A binder for this ASCH domain-containing protein from Bacillota faces a chemically mixed surface. Aromatic and aliphatic side chains lie among charged residues and loops with exposed backbone. Covering the greasy parts releases water, but any polar group buried along the way needs a new partner.

Target sequence: MKAIENTNKTYFECFAFGDNPEMADELLALVLSGKKTATVSVVLENEQVPSVGDLSLVLDGHGNPACVIKTVYLEIVKFCDLTWDMVKLEGEDETFEQWRTGNIRYWTRDAIKRGYTFTEQTPITFERFEVVEVFNK

Starting minibinder, 87 residues: GESFYDNDEFLENNFAKVVPDVKSPKELLKAVLNPSPEDREEAYRILKEFLKKHGVESIRDMSYKEFREFRRIMREKGFKVFPRIVL

Here is the predicted structure of the unmutated complex.
């Protein structure tokens, strides 16, 4: 709790990874093991992006606080300009082709469902982070 | 419901994503860990009205424009709603 108590910063985000409880627990486990040190997100118009130094409260699949992460790197790039050296840090895939296939499928479906556009030219936030606190249950 | 995916149960579990609009990380953590029953009831009432008005079944089913409007309404009522699409 000390890092939380000693900052004037608000949390940038409070979230669970993914879009369902099972995925949230799975991706959280990758973060806590050190295998996942980056995340990507579509940049939507008028949405805020994190700044280096921002803290985020990460929830498990049940909505319970699990850890705090600090943004240590941020870049906005087109989806087509993401590289394997960048996205392998998400810890979710064995190859770039697997990562691209899964992400294209995910973002295409989400874009149709929610009424925005996803293409190879879509701006993506590439964020690296470090775990700065882990909560015990 | 037997599954975590029951929309009402999912919204309540992800209600940690709808919390009082507090500024400090300490107060946010406290609100997530110990949500006020009154705040949960008020936030749920606003959500139900929004879902009915827009003909959507859950937060997950809101369009991007609907989600932005929902966040604005909640902020005016003193709540934060956090985006949940992060891979």

Nothing here is measured in a lab: the structures are predicted, and each effect is judged from a model's assessment of the interface. Swaps always refer to binder residues.

## Design 1: P25F

Binder P25, in helix 2, rests against target Y11. With phenylalanine there, the design is predicted to bind worse than the start. The model cannot place it reliably, so contacts offer no explanation, and proline stays.

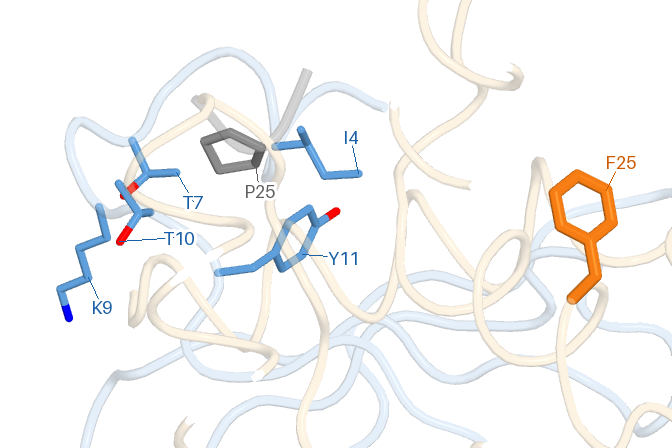
P25F laid onto the earlier pose near target I4, K9 and Y11, with the old side chain gray, the new one orange and target residues blue. Here and below, any dashes link polar atoms that lie close in one sampled model; a bond that most other predictions lack is treated as absent in the text.

## Design 2: K17A+I85L

Both positions lie in loops: K17 grazes target C14 and L59, while I85 sits against target Y106 and W107. The pair is expected to make a weaker binder than the start and is dropped. No dependable structure emerges. Leucine's different branching might fit the aromatic rings poorly, but either swap could be responsible.

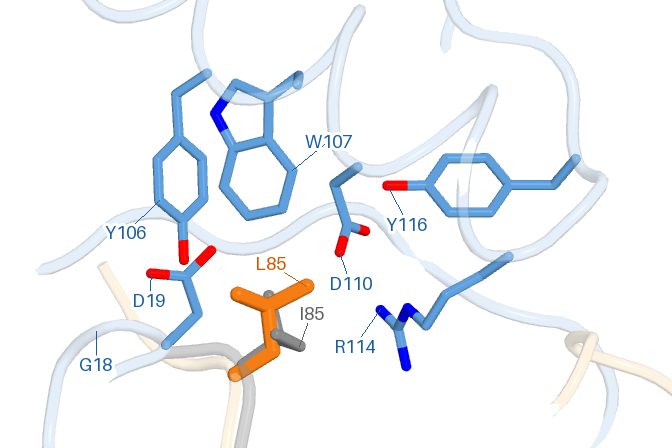
I85L beside target Y106, W107 and D110.

## Design 3: P25I

Isoleucine replaces the proline touching target Y11. This design is predicted to bind worse, so the start remains the best design so far. Its placement is uncertain, but a larger hydrophobic side chain here does not seem sufficient by itself.

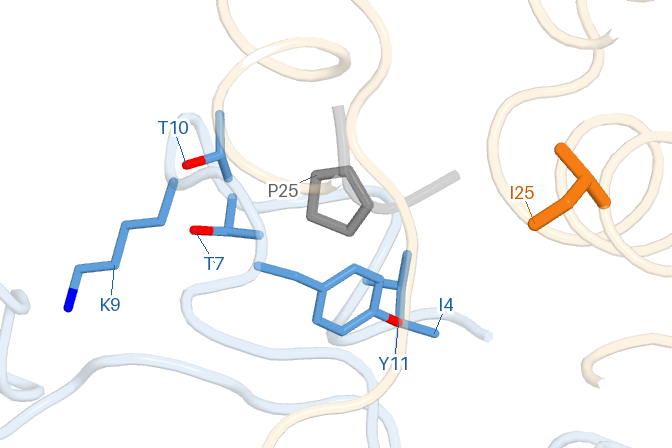
P25I laid onto the earlier pose near target I4, K9 and Y11.

## Design 4: K17G+F67L

K17 lightly touches target C14 and L59, and F67, in helix 4, just reaches target R114. The result is predicted to bind far better and becomes the best design so far.

G17 only brushes target C14, and L67 target R114. The gains lie elsewhere: binder Y5 meets target L59 and G63, and binder V19 meets target C14, although binder R60 loses its salt bridge to target D19. Glycine may let the loop bend so that other residues settle closer, but the swaps are not separated here.

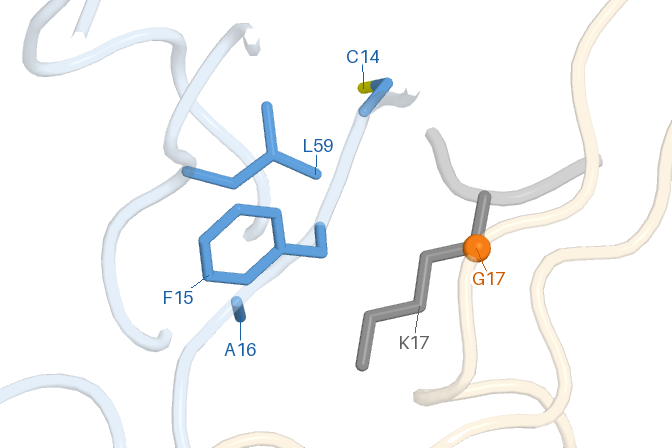
K17G near target C14, F15, A16 and L59.

## Design 5: L33E+Y64F

L33, in helix 2, lies against target P65. Y64, in helix 4, contacts target L44 and hydrogen-bonds to the backbone of target E45 and R114. A far weaker binder than design 4 is expected, and neither swap is kept.

E33 still touches target P65, placing a charge beside a nonpolar ring. F64 contacts target L44, R114 and Y116 and keeps the backbone bond to R114, but without a hydroxyl it loses the bond to E45. Either change could be costly.

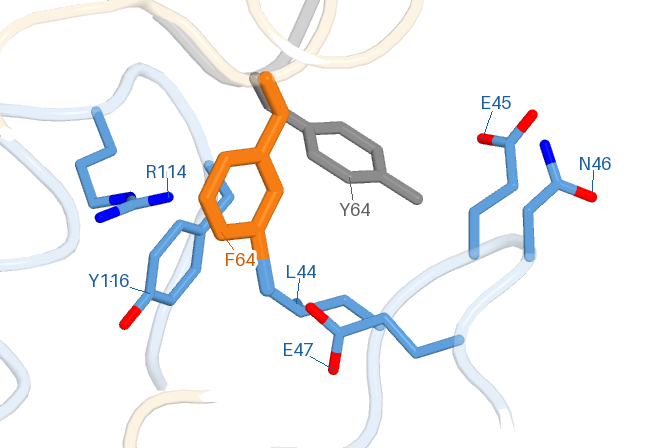
Y64F among target L44, E45, R114 and Y116.

## Design 6: L28M

L28, in helix 2, leans on target C14 and L57. The methionine version is predicted to bind far worse and is set aside. M28 touches target Y11 instead, and neighboring binder L29 loses target M1 and I4. Branched leucine may seat this helix better than flexible methionine does.

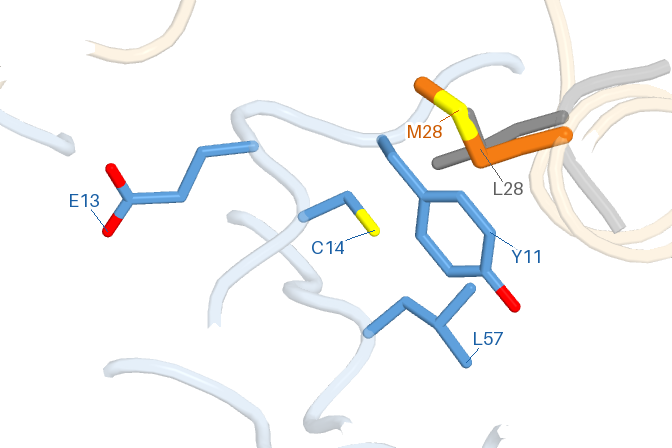
L28M with target Y11, C14 and L57.

## Design 7: V19I

This swap adds a carbon to V19, which contacts target C14 from strand 1. The design is expected to be a much weaker binder, so valine stays. Space may be tight here, though there is no reliable model of the complex to confirm it.

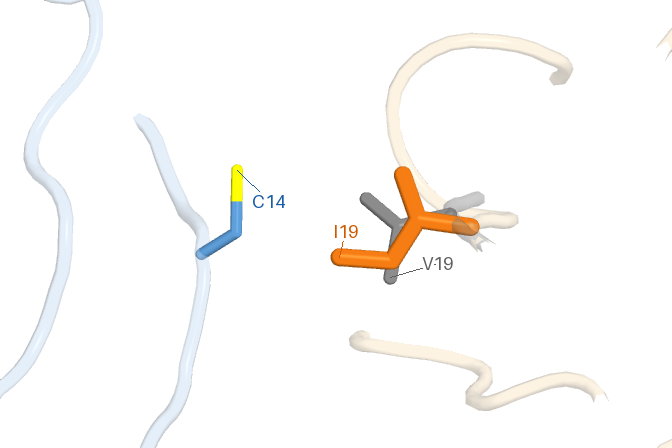
V19I beside target C14.

## Design 8: P25F

In design 4, the proline being replaced touches target I4 and K9. On this background, the phenylalanine variant is predicted to bind far worse and is not kept. The model again finds no convincing arrangement, leaving the cause open.

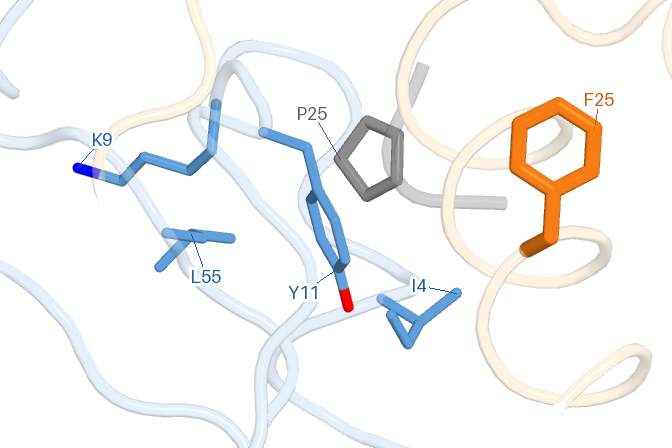
P25F laid onto the earlier pose near target I4, K9, Y11 and L55.

## Design 9: P25F+P83F

P25 contacts target I4 and K9, while loop residue P83 touches target E47 and hydrogen-bonds through its backbone to target R114. Replacing both gives a design predicted to bind better than design 4, making it the best design so far.

F25 nestles among target I4, T10, Y11, L55, S56, L57 and V68, a largely hydrophobic patch suited to a ring. It also forms a backbone hydrogen bond with target K9; unlike proline, it has an amide hydrogen to donate. F83 keeps the contact with target E47 but loses the bond to R114.

Only P83F separates this design from design 8, so it makes the difference when F25 is present. Its own contacts do not explain why. Perhaps the altered loop lets the whole binder sit differently.

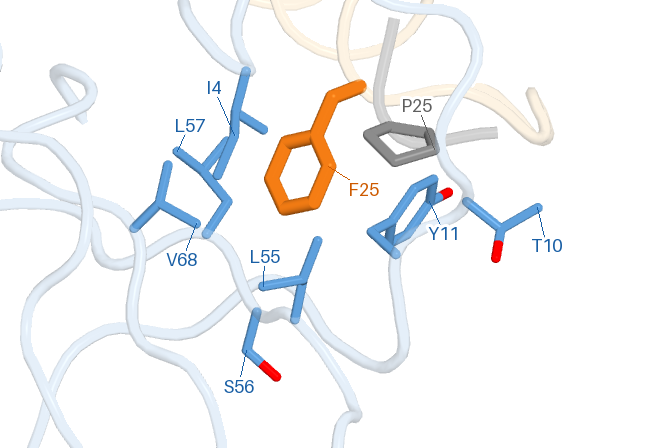
P25F among target I4, Y11, L55, L57 and V68.

## Design 10: V19I

V19 now only skims target Y11. With isoleucine, the design is predicted to bind far worse than design 9, which stands. No trustworthy structure results. Such sensitivity at a marginal contact suggests that valine may support the binder's own shape.

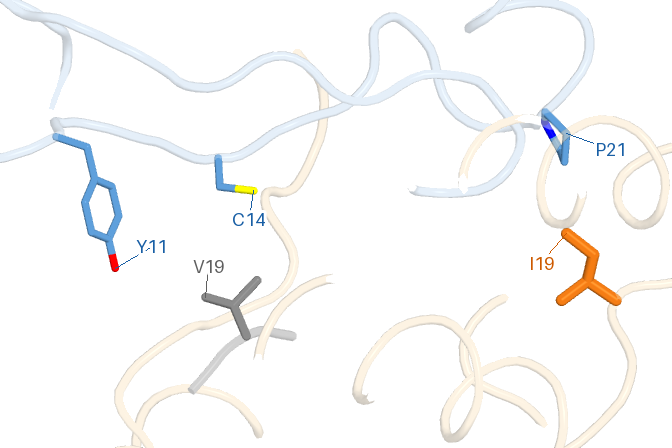
V19I laid onto the earlier pose near target Y11, C14 and P21.

## Design 11: F15K+P20W

Loop residue F15 covers target A16, D19, N20, P21, A24 and G61, while P20, in strand 1, grazes target Y11. This pair is expected to give a much weaker binder and is discarded. The complex is too uncertain to read. Losing the broad ring contact is a plausible cause, but so is crowding by tryptophan.

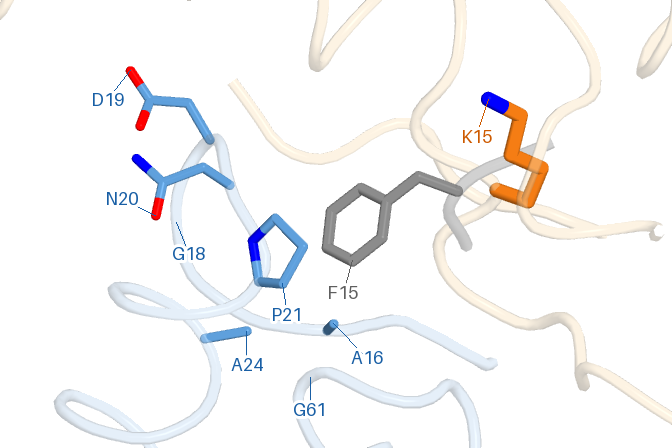
F15K near target A16, D19, P21 and A24.

## Design 12: F25P+L28I

F25 fills the patch around target L55, L57 and V68, and L28 touches target Y11, C14 and L57. The variant is predicted to bind far worse, so both residues stay as they were.

P25 reaches only target K9, T10 and Y11, without the backbone bond, and I28 retains only target Y11. Both positions lose target L57, suggesting that helix 2 loosens, though the blame cannot be divided.

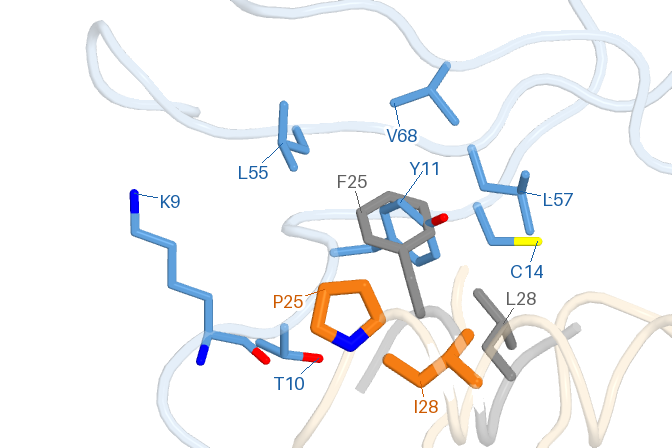
F25P+L28I with target K9, Y11, C14 and L57.

## Design 13: F25L+V86I

F25 occupies its hydrophobic patch. Near the binder's C-terminus, V86 contacts target F15, F17 and T39 and shares a backbone hydrogen bond with target G18. A far weaker binder is expected, and design 9 stands. The model gives no clear placement. Both swaps preserve hydrophobicity, so shape probably matters at one or both sites.

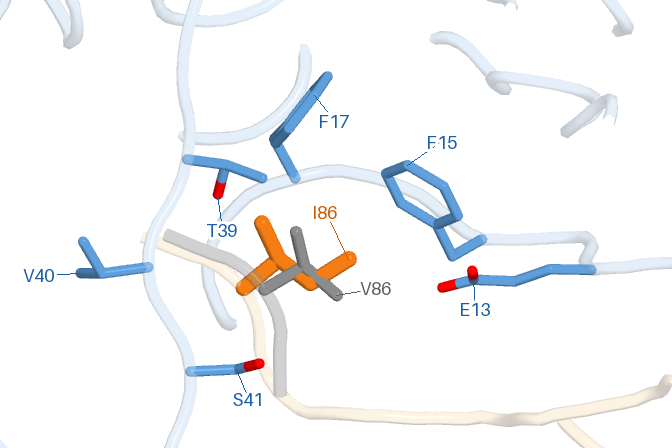
V86I beside target F15, F17 and T39.

## Design 14: Y5N+F82K

Of these loop residues, Y5 has no consistent target contact in design 9, while F82 lies across target Y11, E13 and C14. The design is predicted to bind much worse and is dropped. Its contacts cannot be assigned. Lysine may replace the flat ring poorly even with a glutamate nearby, but Y5N could also contribute.

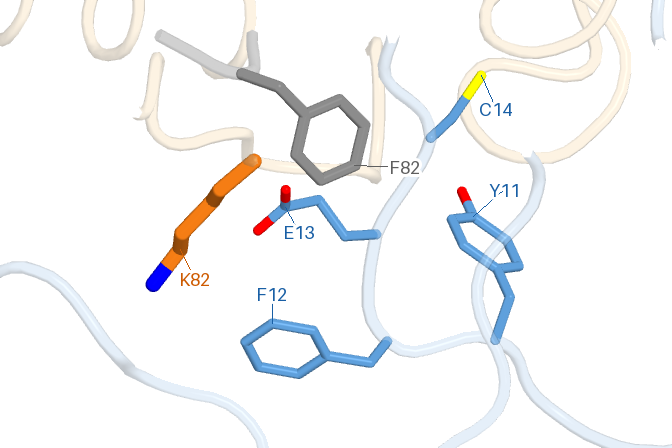
F82K laid onto the earlier pose near target Y11, E13 and C14.

## Design 15: F25D

Aspartate replaces the ring lying among target I4, Y11, L55, L57 and V68. This is expected to be a weaker binder, and phenylalanine is retained. D25 touches target T10 and Y11 and hydrogen-bonds to the latter's backbone, but gives up the rest of the patch. The new bond apparently cannot repay the lost hydrophobic burial.

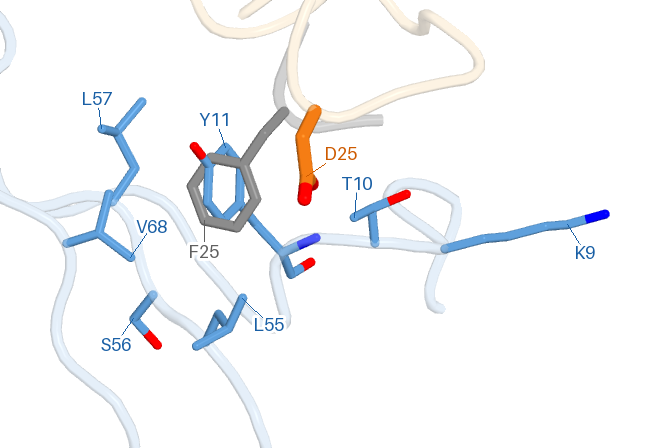
F25D with target T10, Y11, L55 and L57.

## Design 16: S63N

S63, in the loop before helix 4, makes glancing contact with target K113 and R114. The asparagine version is predicted to bind better than design 9 and becomes the best design so far.

N63 rests against target R114. Binder R68 gains a hydrogen bond to the backbone of target E45 and a salt bridge with target E47, and binder R84 reaches target P50. The longer side chain may nudge helix 4 toward the target's acidic loop.

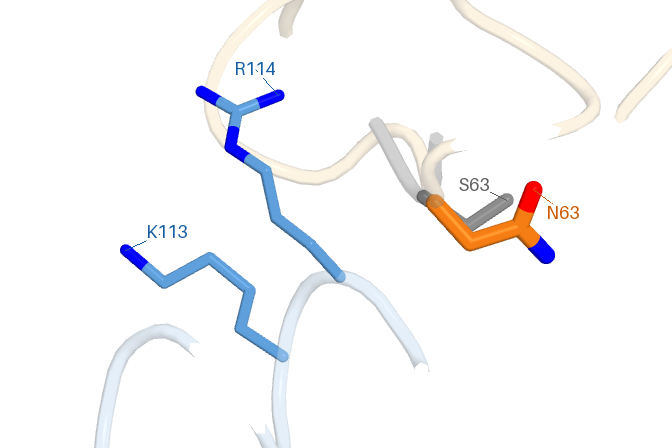
S63N beside target K113 and R114.

## Design 17: G17K+M62L

G17 has no persistent target contact, and the backbone of loop residue M62 hydrogen-bonds to target R114. Compared with design 16, the variant is predicted to bind far worse, so neither swap is kept. No reliable arrangement appears. Lysine may restrict a loop that needs glycine's freedom, or leucine may disturb the other loop.

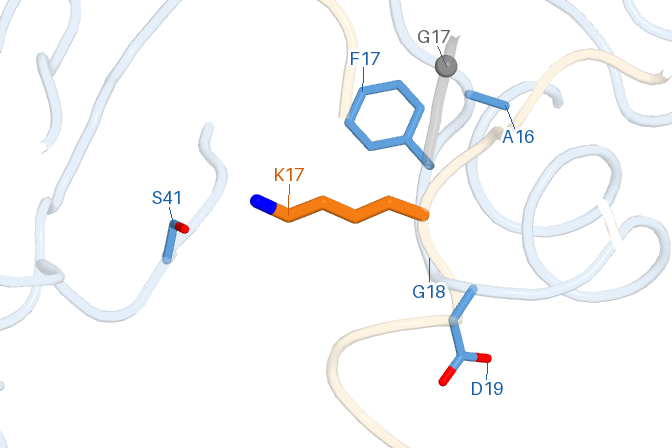
G17K laid onto the earlier pose near target A16, F17, G18 and D19.

## Design 18: G17K+V19I

G17 lacks a steady partner on the target, and V19 just brushes target C14. The combination is expected to be a much weaker binder, leaving design 16 in place. Again there is no dependable structure. Since V19I alone is unfavorable on earlier backgrounds, this says little about lysine.

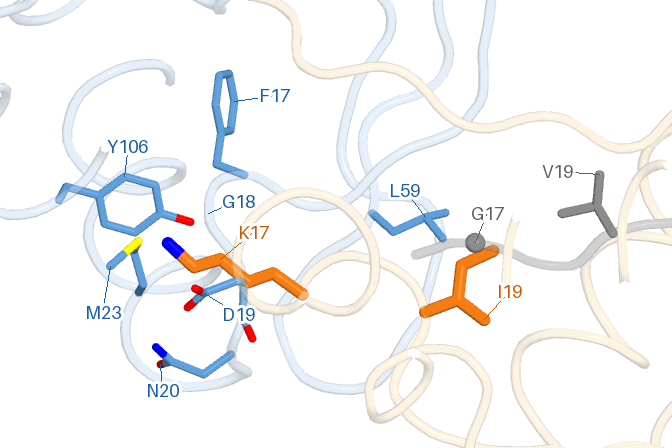
G17K+V19I laid onto the earlier pose near target F17, D19, M23 and L59.

## What the predictions favor

The best overall is design 16, which carries K17G+P25F+S63N+F67L+P83F and is predicted to bind far better than the start.

Final sequence: GESFYDNDEFLENNFAGVVPDVKSFKELLKAVLNPSPEDREEAYRILKEFLKKHGVESIRDMNYKELREFRRIMREKGFKVFFRIVL

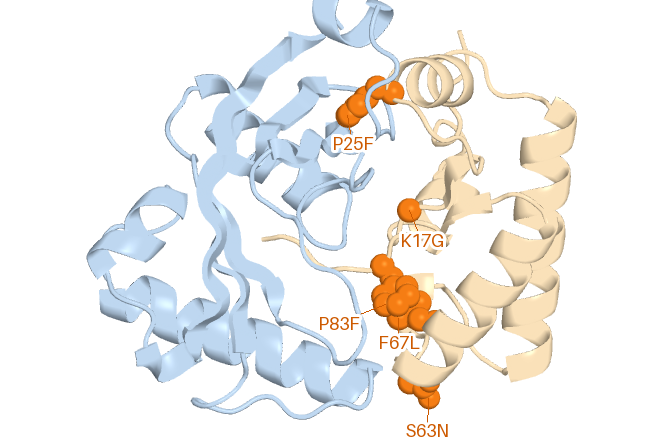
The final complex, with the target pale blue, the binder pale orange and side chains that differ from the start as orange spheres.

The predictions favor a hydrophobic face on binder helix 2. F25 covers the patch around target L55, L57 and V68, while L28, L29, V32 and L33 spread over target Y11, L57 and P65. F25 is favored only alongside F83 in these designs. Binder F15 and F82 lay further rings on target loops, and I85, V86 and L87 combine backbone hydrogen bonds with aliphatic contacts to target F15, F17, Y106 and W107.

Around target E45, E47 and R114, the favored design turns polar, with N63, the hydroxyl of Y64, and R68 and R71 opposite the acidic loop. It also keeps glycine at binder position 17 and valine at 19, despite their scant contact.

The clearest swaps to avoid are V19I, L28M and F25D, each unfavorable alone. Charges in place of hydrophobic residues at binder positions 15, 33 and 82, and reshaped side chains at 85 and 86, also look risky, though that evidence comes only from paired swaps.